# Tuning a minibinder against a helix-turn-helix domain

The target was a DNA-binding protein from metagenomes containing a helix-turn-helix domain, and the sequence used may be just one domain of it.

Target sequence: MTDEVKITRQRGGNHHPLSVRLFILEHLESVGEDYIASMHRAFKDALDRVALEKGRRRRYHKPRYHSFEVKVNMLAREGLVEFTGREEESDRHQFDNWPVKPLRRYYRLK

The starting binder had 65 residues: SAELDRRFRALIERHPDAAMYFREDADGRLTYTERDLVDLYREFGEEFTPEDAELVREAYEELNQ

Predicted complex (target, then binder):
């Protein structure tokens, strides 16, 4: 087990109370399909709502996009979600020599 | 650059969670890597104004000089 690195990634009292894995599964059950950036935004909004409901002065520490993306990929590897095959162009701005391809890749529950 | 620093601080005011992609150097200026900019854009790019997107482009080009 190699989880000592995961422990060092957590910040003390600002660690969020929501399971990223459970959120993804429940979110996709609710909306049918979604792409990673959209699910990540929804998760961050859910954390802000929980912080407000609890009256916290500090916002929860949120996973970066990459950390959230890893969770989606893990669920896909485990056979719990799947890429639908649907891609569409993002409305993101593009510019020369930019390494990011602005495609929305949709996932659903398997 | 001081101009990019000011513009990134304004971006962070509009998107507080974006702060996690930045560090401060000894002069108090924001620092970032090429990967930080790519990840910032992947996370926030759909919410960026054209000004925000241009800022990221300029910073990316400056790092690749």
């Amino acid at each position: 087990m190699t989880d000592e690195v995961k422990i060092t990634r957590q910040r003390g009292g600002n660690h969020h109370p929501l399971s990223v894995r459970l959120f993804i599964l429940e979110h996709l059950e609710s909306v049918g399909e979604d792409y990673i950036a959209s699910m990540h935004r929804a998760f961050k909004d859910a954390l802000d709502r929980v912080a407000l409901e609890k009256g916290r002065r500090r916002r929860y520490h949120k996973p970066r996009y990459h950390s959230f993306e890893v969770k989606v990929n893990m669920l896909a590897r485990e056979g719990l979600v799947e890429f639908t095959g649907r891609e569409e162009e993002s409305d993101r701005h593009q510019f020369d020599n930019w390494p990011v391809k602005p495609l929305r890749r949709y996932y659903r529950l398997k | 650059s001081a101009e990019l620093d000011r513009r990134f601080r304004a971006l962070i005011e509009r998107h507080p969670d974006a702060a996690m992609y930045f560090r401060e150097d000894a002069d108090g200026r924001l620092t970032y890597t090429e990967r930080d900019l790519v990840d910032l854009y992947r996370e926030f790019g759909e919410e960026f104004t054209p000004e925000d997107a241009e800022l990221v482009r300029e910073a990316y080009e400056e790092l690749n000089q």

The site on the target included a largely basic stretch (R41, K44, R59, K62, R64), nearby Y35 and Y65, and an aromatic-rich loop running from S90 toward R104. The binder faced it with helices 2, 3 and 4.

All structures and outcomes here were predicted by computation, and none was measured. Each design was built from and compared with the parent, the best sequence up to that point. Swaps always refer to the binder.

## Tyrosines and charges along the binding face

With Y21L/E47H in place, predicted binding was far weaker than for the parent. Binder Y21 had rested against target R64 and hydrogen-bonded to the backbone of target Y65, while binder E47 had touched target R41. Leucine cannot make that side-chain bond, but the complex could not be modelled reliably, so the cause stayed uncertain.

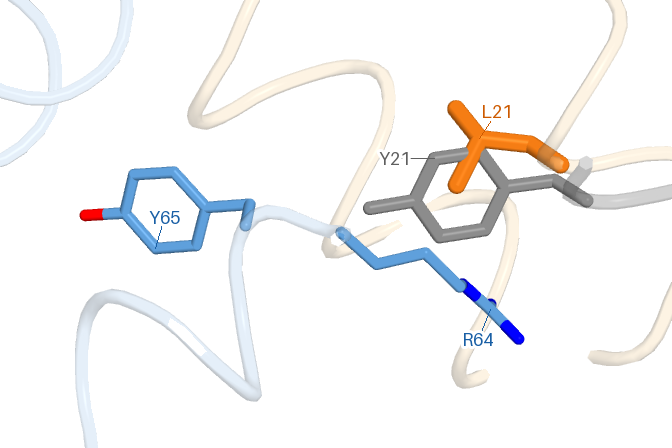
Y21L beside target R64 and Y65, with the old side chain gray, the new one orange and target residues blue. Throughout, dashed lines are the polar contacts of just the one model drawn; the text goes by what most predictions agree on, which may be fewer bonds.

L37V/E46P was a probable large impairment. Binder L37 had only grazed target W98, whereas binder E46 had hydrogen-bonded to target Y35 and S90 and formed salt bridges with target R41 and R104. No trustworthy pose emerged. Proline removes the charge and disrupts helices, making it the likelier culprit.

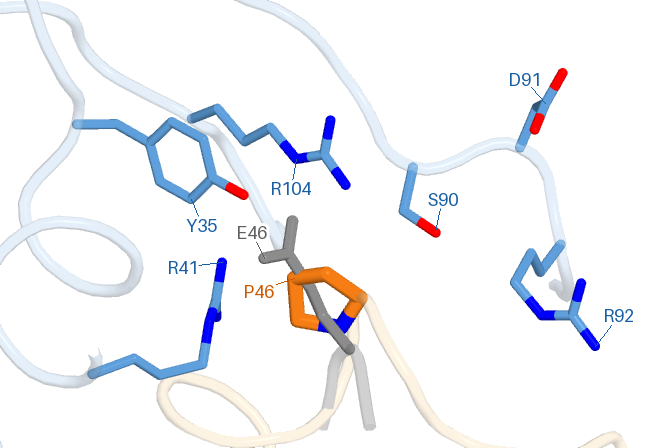
E46P among target Y35, R41, S90, R92 and R104.

For predicted binding, V38K/Y60I was detrimental. Binder V38 had nestled against target W98, P99 and V100, but lysine found no lasting contact. Binder I60 kept target W98 while losing the tyrosine's contact with target P99 and its bond to the target N97 backbone. Both swaps thinned the cover over a nonpolar patch, plausibly explaining the loss.

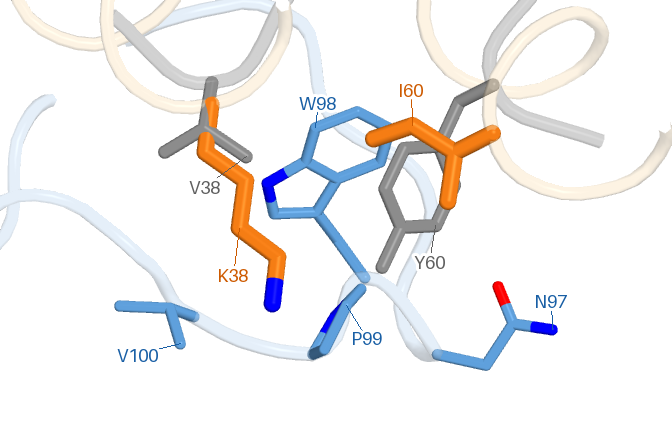
V38K and Y60I near target N97, W98, P99 and V100.

## The middle of helix 3

With Y41H/E46N, modelled binding was much weaker. Binder H41 still reached target W98, but lost the tyrosine's bond to the target H93 backbone. Binder N46 hydrogen-bonded to target S90 and R104, yet gave up target Y35 and both salt bridges. Neutral bonds may have been poor substitutes for charge pairing, though the histidine could also have contributed.

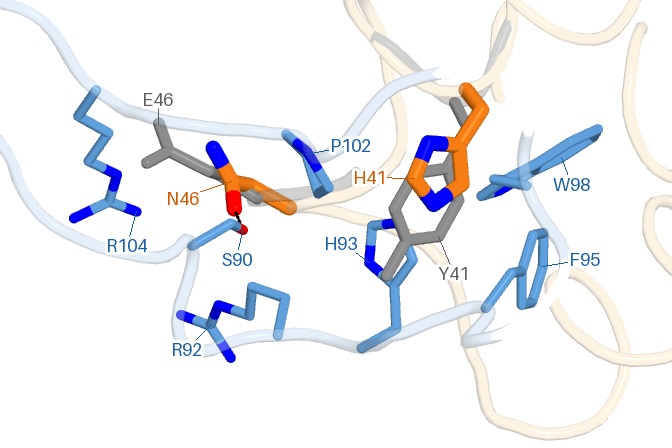
Y41H and E46N with target S90, R92, H93, W98 and R104.

E46Q/F48E came out as a probable impairment. Binder Q46 lay against target R92 and P102, without glutamate's salt bridges or its bonds to target Y35 and S90. Binder E48 gained a backbone bond to target R92, and new salt bridges formed elsewhere, apparently without making up the loss.

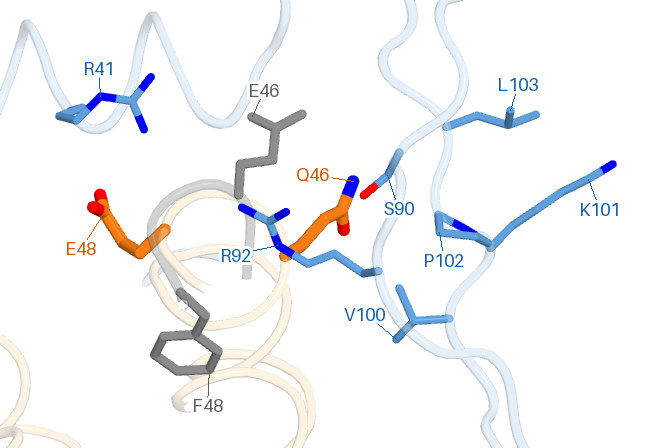
E46Q and F48E near target R41, S90, R92 and P102.

R42Y/E43L was predicted to be highly detrimental. Binder R42 had paired with target E69 and binder E43 with target K44, and both had leaned against target Y65. The swaps removed two complementary charges together, a plausible cause, although the resulting pose was too uncertain to inspect.

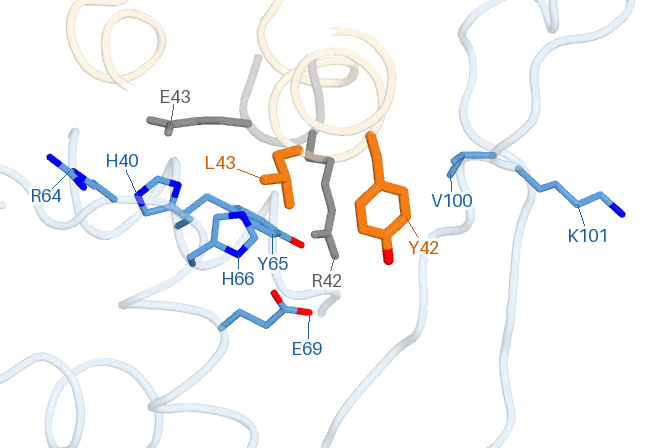
R42Y and E43L around target H40, Y65 and E69.

With G45W in place, predicted binding was stronger. Glycine had scarcely reached target R92, whereas tryptophan lay against target S90, R92 and P102 and bonded to R92 through its backbone. The broad ring probably filled vacant space, outweighing lost hydrogen bonds from binder E43 to target Y65 and binder E46 to target S90. This design became the parent.

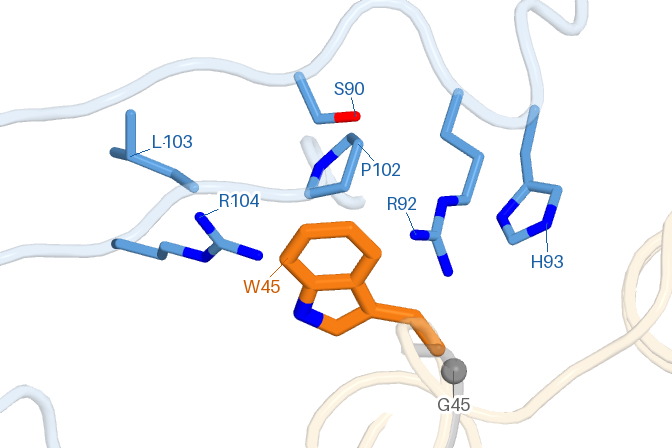
G45W against target S90, R92, H93 and P102.

## The junction of helices 3 and 4

P50E was a probable wash. Proline had brushed target H93, and glutamate only brushed target H93 and F95, consistent with a peripheral position. Binder W45 lost its backbone bond to target R92 at no evident cost.

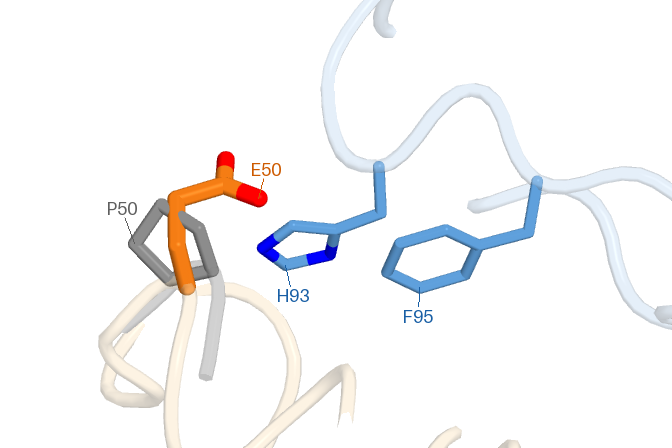
P50E near target H93 and F95.

For modelled binding, E47M was neutral. Glutamate had made only glancing contact with target R41 and R92, and methionine settled against R41. Unlike its neighbour at 46, this glutamate had no salt bridge to lose. The W45 parent stayed.

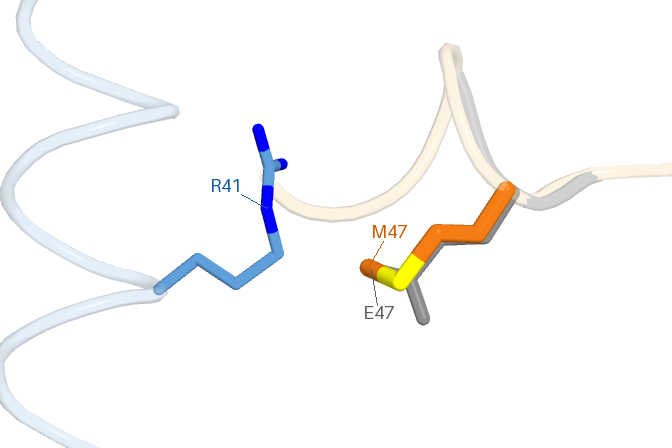
E47M beside target R41.

With F44W/V56L, binding was predicted to weaken. Either aromatic at binder position 44 merely skimmed target K44, and leucine met target W98 as valine had. The extra bulk may have strained the binder, but the contacts gave no clear explanation.

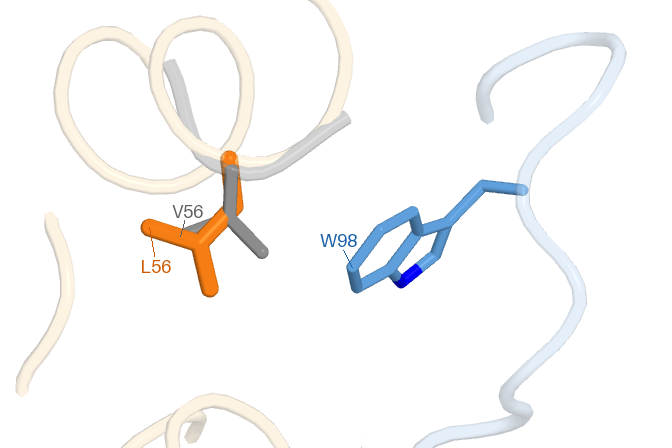
V56L beside target W98.

## Helices 2 and 3 facing the basic stretch and loop

D39Y/E46D registered as a probable severe impairment. Binder Y39 gained contact with target Y65 and a hydrogen bond to target H66. Binder D46 retained target Y35 and R104 but lost the salt bridge to target R41, which paired with binder E47 instead. Aspartate may have been too short to span both arginines, though the tyrosine's effect could not be separated.

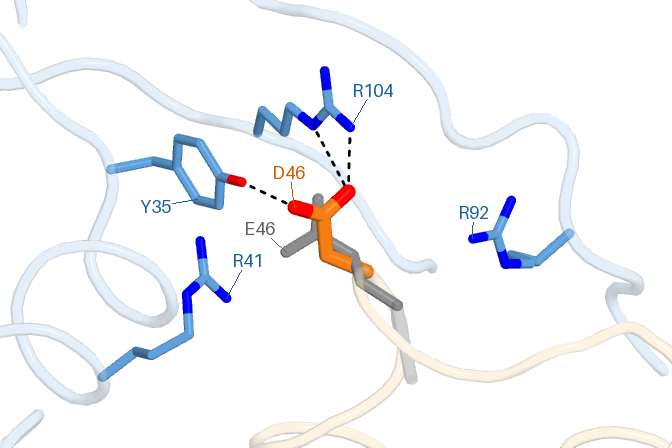
E46D among target Y35, R41, R92 and R104.

For predicted binding, M20I/V38I was beneficial. Binder I20 kept its contact and backbone bond with target R64 while releasing target K62 and P63. Binder I38 touched target P99 as well as V100, where the parent's valine had reached only V100. Fuller nonpolar contact may have helped, but neither swap was tested alone. Both were carried forward.

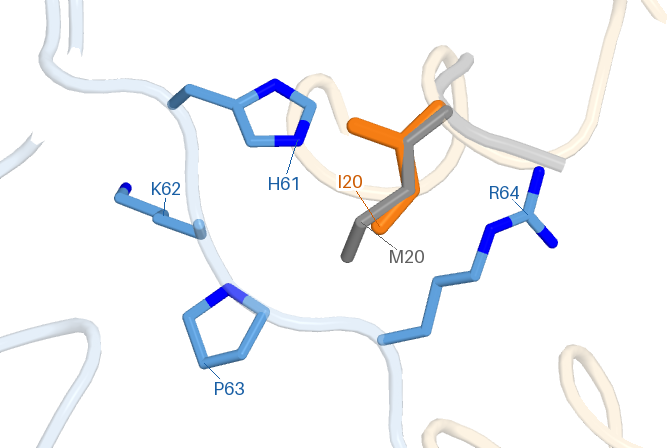
M20I alongside target K62, P63 and R64.

With E43N alone, predicted binding fell far below the parent's. Glutamate had lain against target H40 and Y65 and paired with target K44. Asparagine is shorter and uncharged, and it yielded no dependable pose. This single swap suggested that the reach, the charge or both mattered at binder position 43.

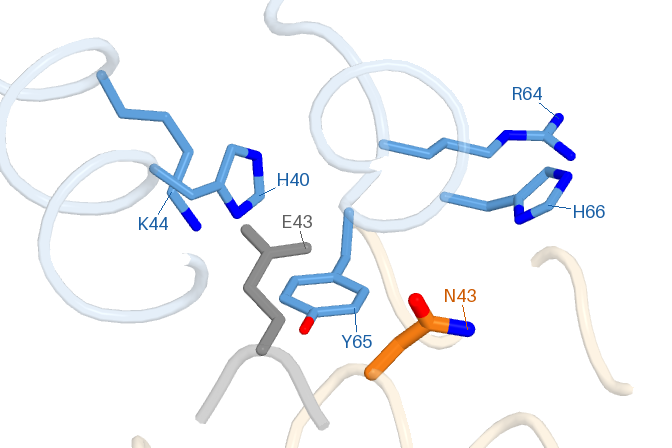
E43N near target H40, K44 and Y65.

I38L proved a probable wash. Leucine kept isoleucine's contacts with target P99 and V100 and added target W98. The patch seemed to accept either nonpolar shape, and I38 was retained.

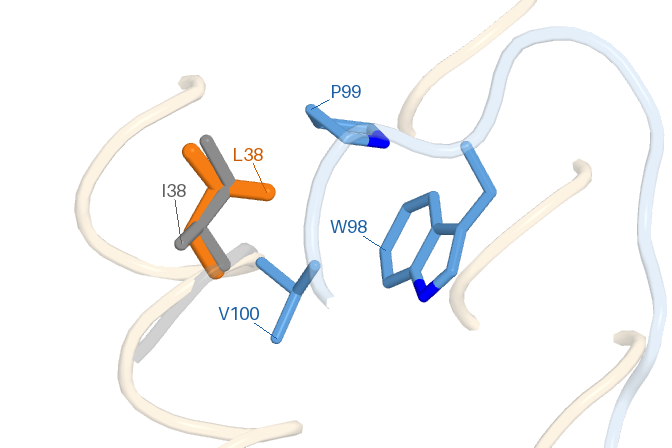
I38L against target W98, P99 and V100.

W45I/A53T was detrimental to computed binding. Binder I45 touched target R92 and H93 but no longer reached target S90 or P102. Binder T53 kept target F95 and lost target H93. The smaller footprint at 45 fitted the earlier gain from tryptophan, although threonine may have shared the blame.

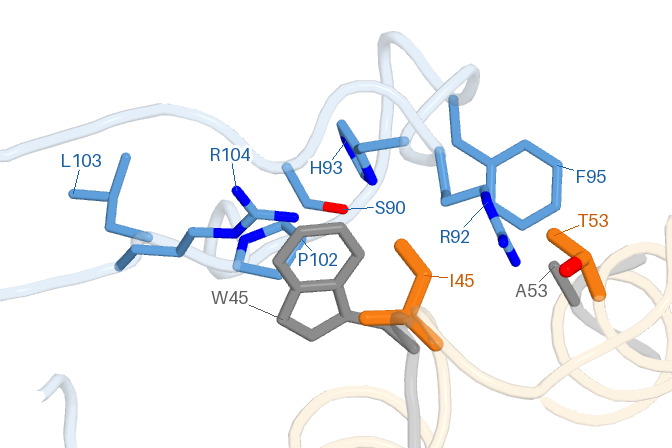
W45I and A53T along target S90, R92, H93, F95 and P102.

## Helix 1 and the sides of helix 3

With D5T/R35S in place, modelled binding was stronger. Binder position 5 made no lasting target contact before or after, and binder S35 only grazed target R64. Nearby, binder D39 gained a salt bridge to target R64, contact with target Y65 and a bond to the target H66 backbone. Removing the binder's arginine may have freed D39 or eased repulsion from target R64, but neither swap was isolated. Both entered the parent.

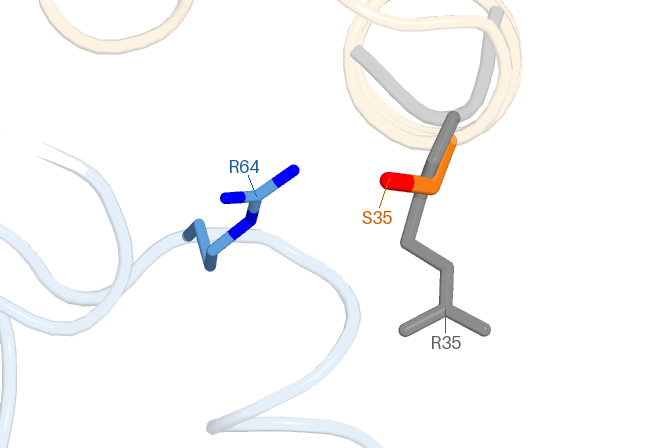
R35S near target R64.

D39T/E46R was a probable major impairment. It removed the charge that paired binder D39 with target R64 and put a positive residue where binder E46 had bridged target R41 and R104. Repulsion was a reasonable inference, but no reliable pose was available to check it.

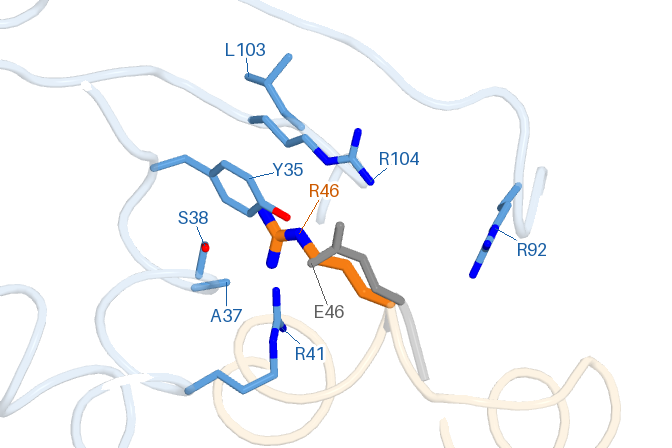
E46R laid onto the parent's pose, with target Y35, R41, R92 and R104.

## The interface as a whole

The best design carried D5T/M20I/R35S/V38I/G45W. It was predicted to bind far better than the start, with a confidently modelled interface.

Its sequence: SAELTRRFRALIERHPDAAIYFREDADGRLTYTESDLIDLYREFWEEFTPEDAELVREAYEELNQ

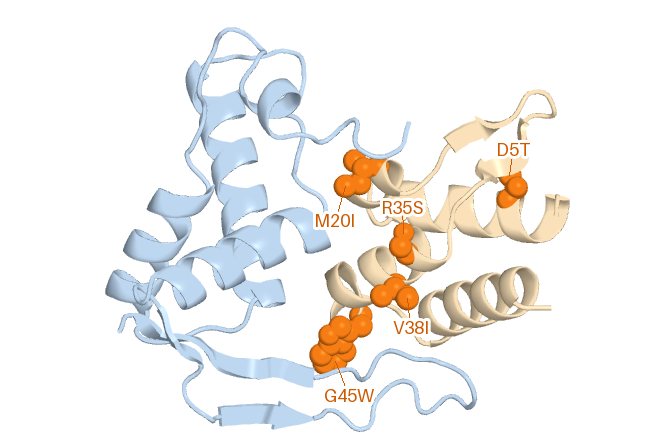
The final complex, with the target pale blue, the binder pale orange and side chains differing from the start as orange spheres.

The predictions favored acidic side chains facing the target's basic residues: binder E43 for target K44, and binder E46 for target R41 and R104. Every replacement of E46, even aspartate, accompanied a predicted loss, though always alongside another swap. Binder D17 paired with target K44, R59 and K62, binder D36 and D39 with target R64, and binder R42 with target E69. Binder Y21 added a bond to the target Y65 backbone.

Along the target loop, the predictions favored aromatic and nonpolar cover. That meant a broad ring at binder position 45, the one gain traced to a single swap, and isoleucine or leucine at 38, with binder Y41, V56 and Y60 retained around target W98. Binder positions 47 and 50 tolerated the swaps tried.

The modelled results argued against shortening or neutralizing binder E43 and E46. More tentatively, they disfavored positive charge at 35, 38 or 46, smaller residues in place of the interface aromatics, and added bulk at 44 and 56 together.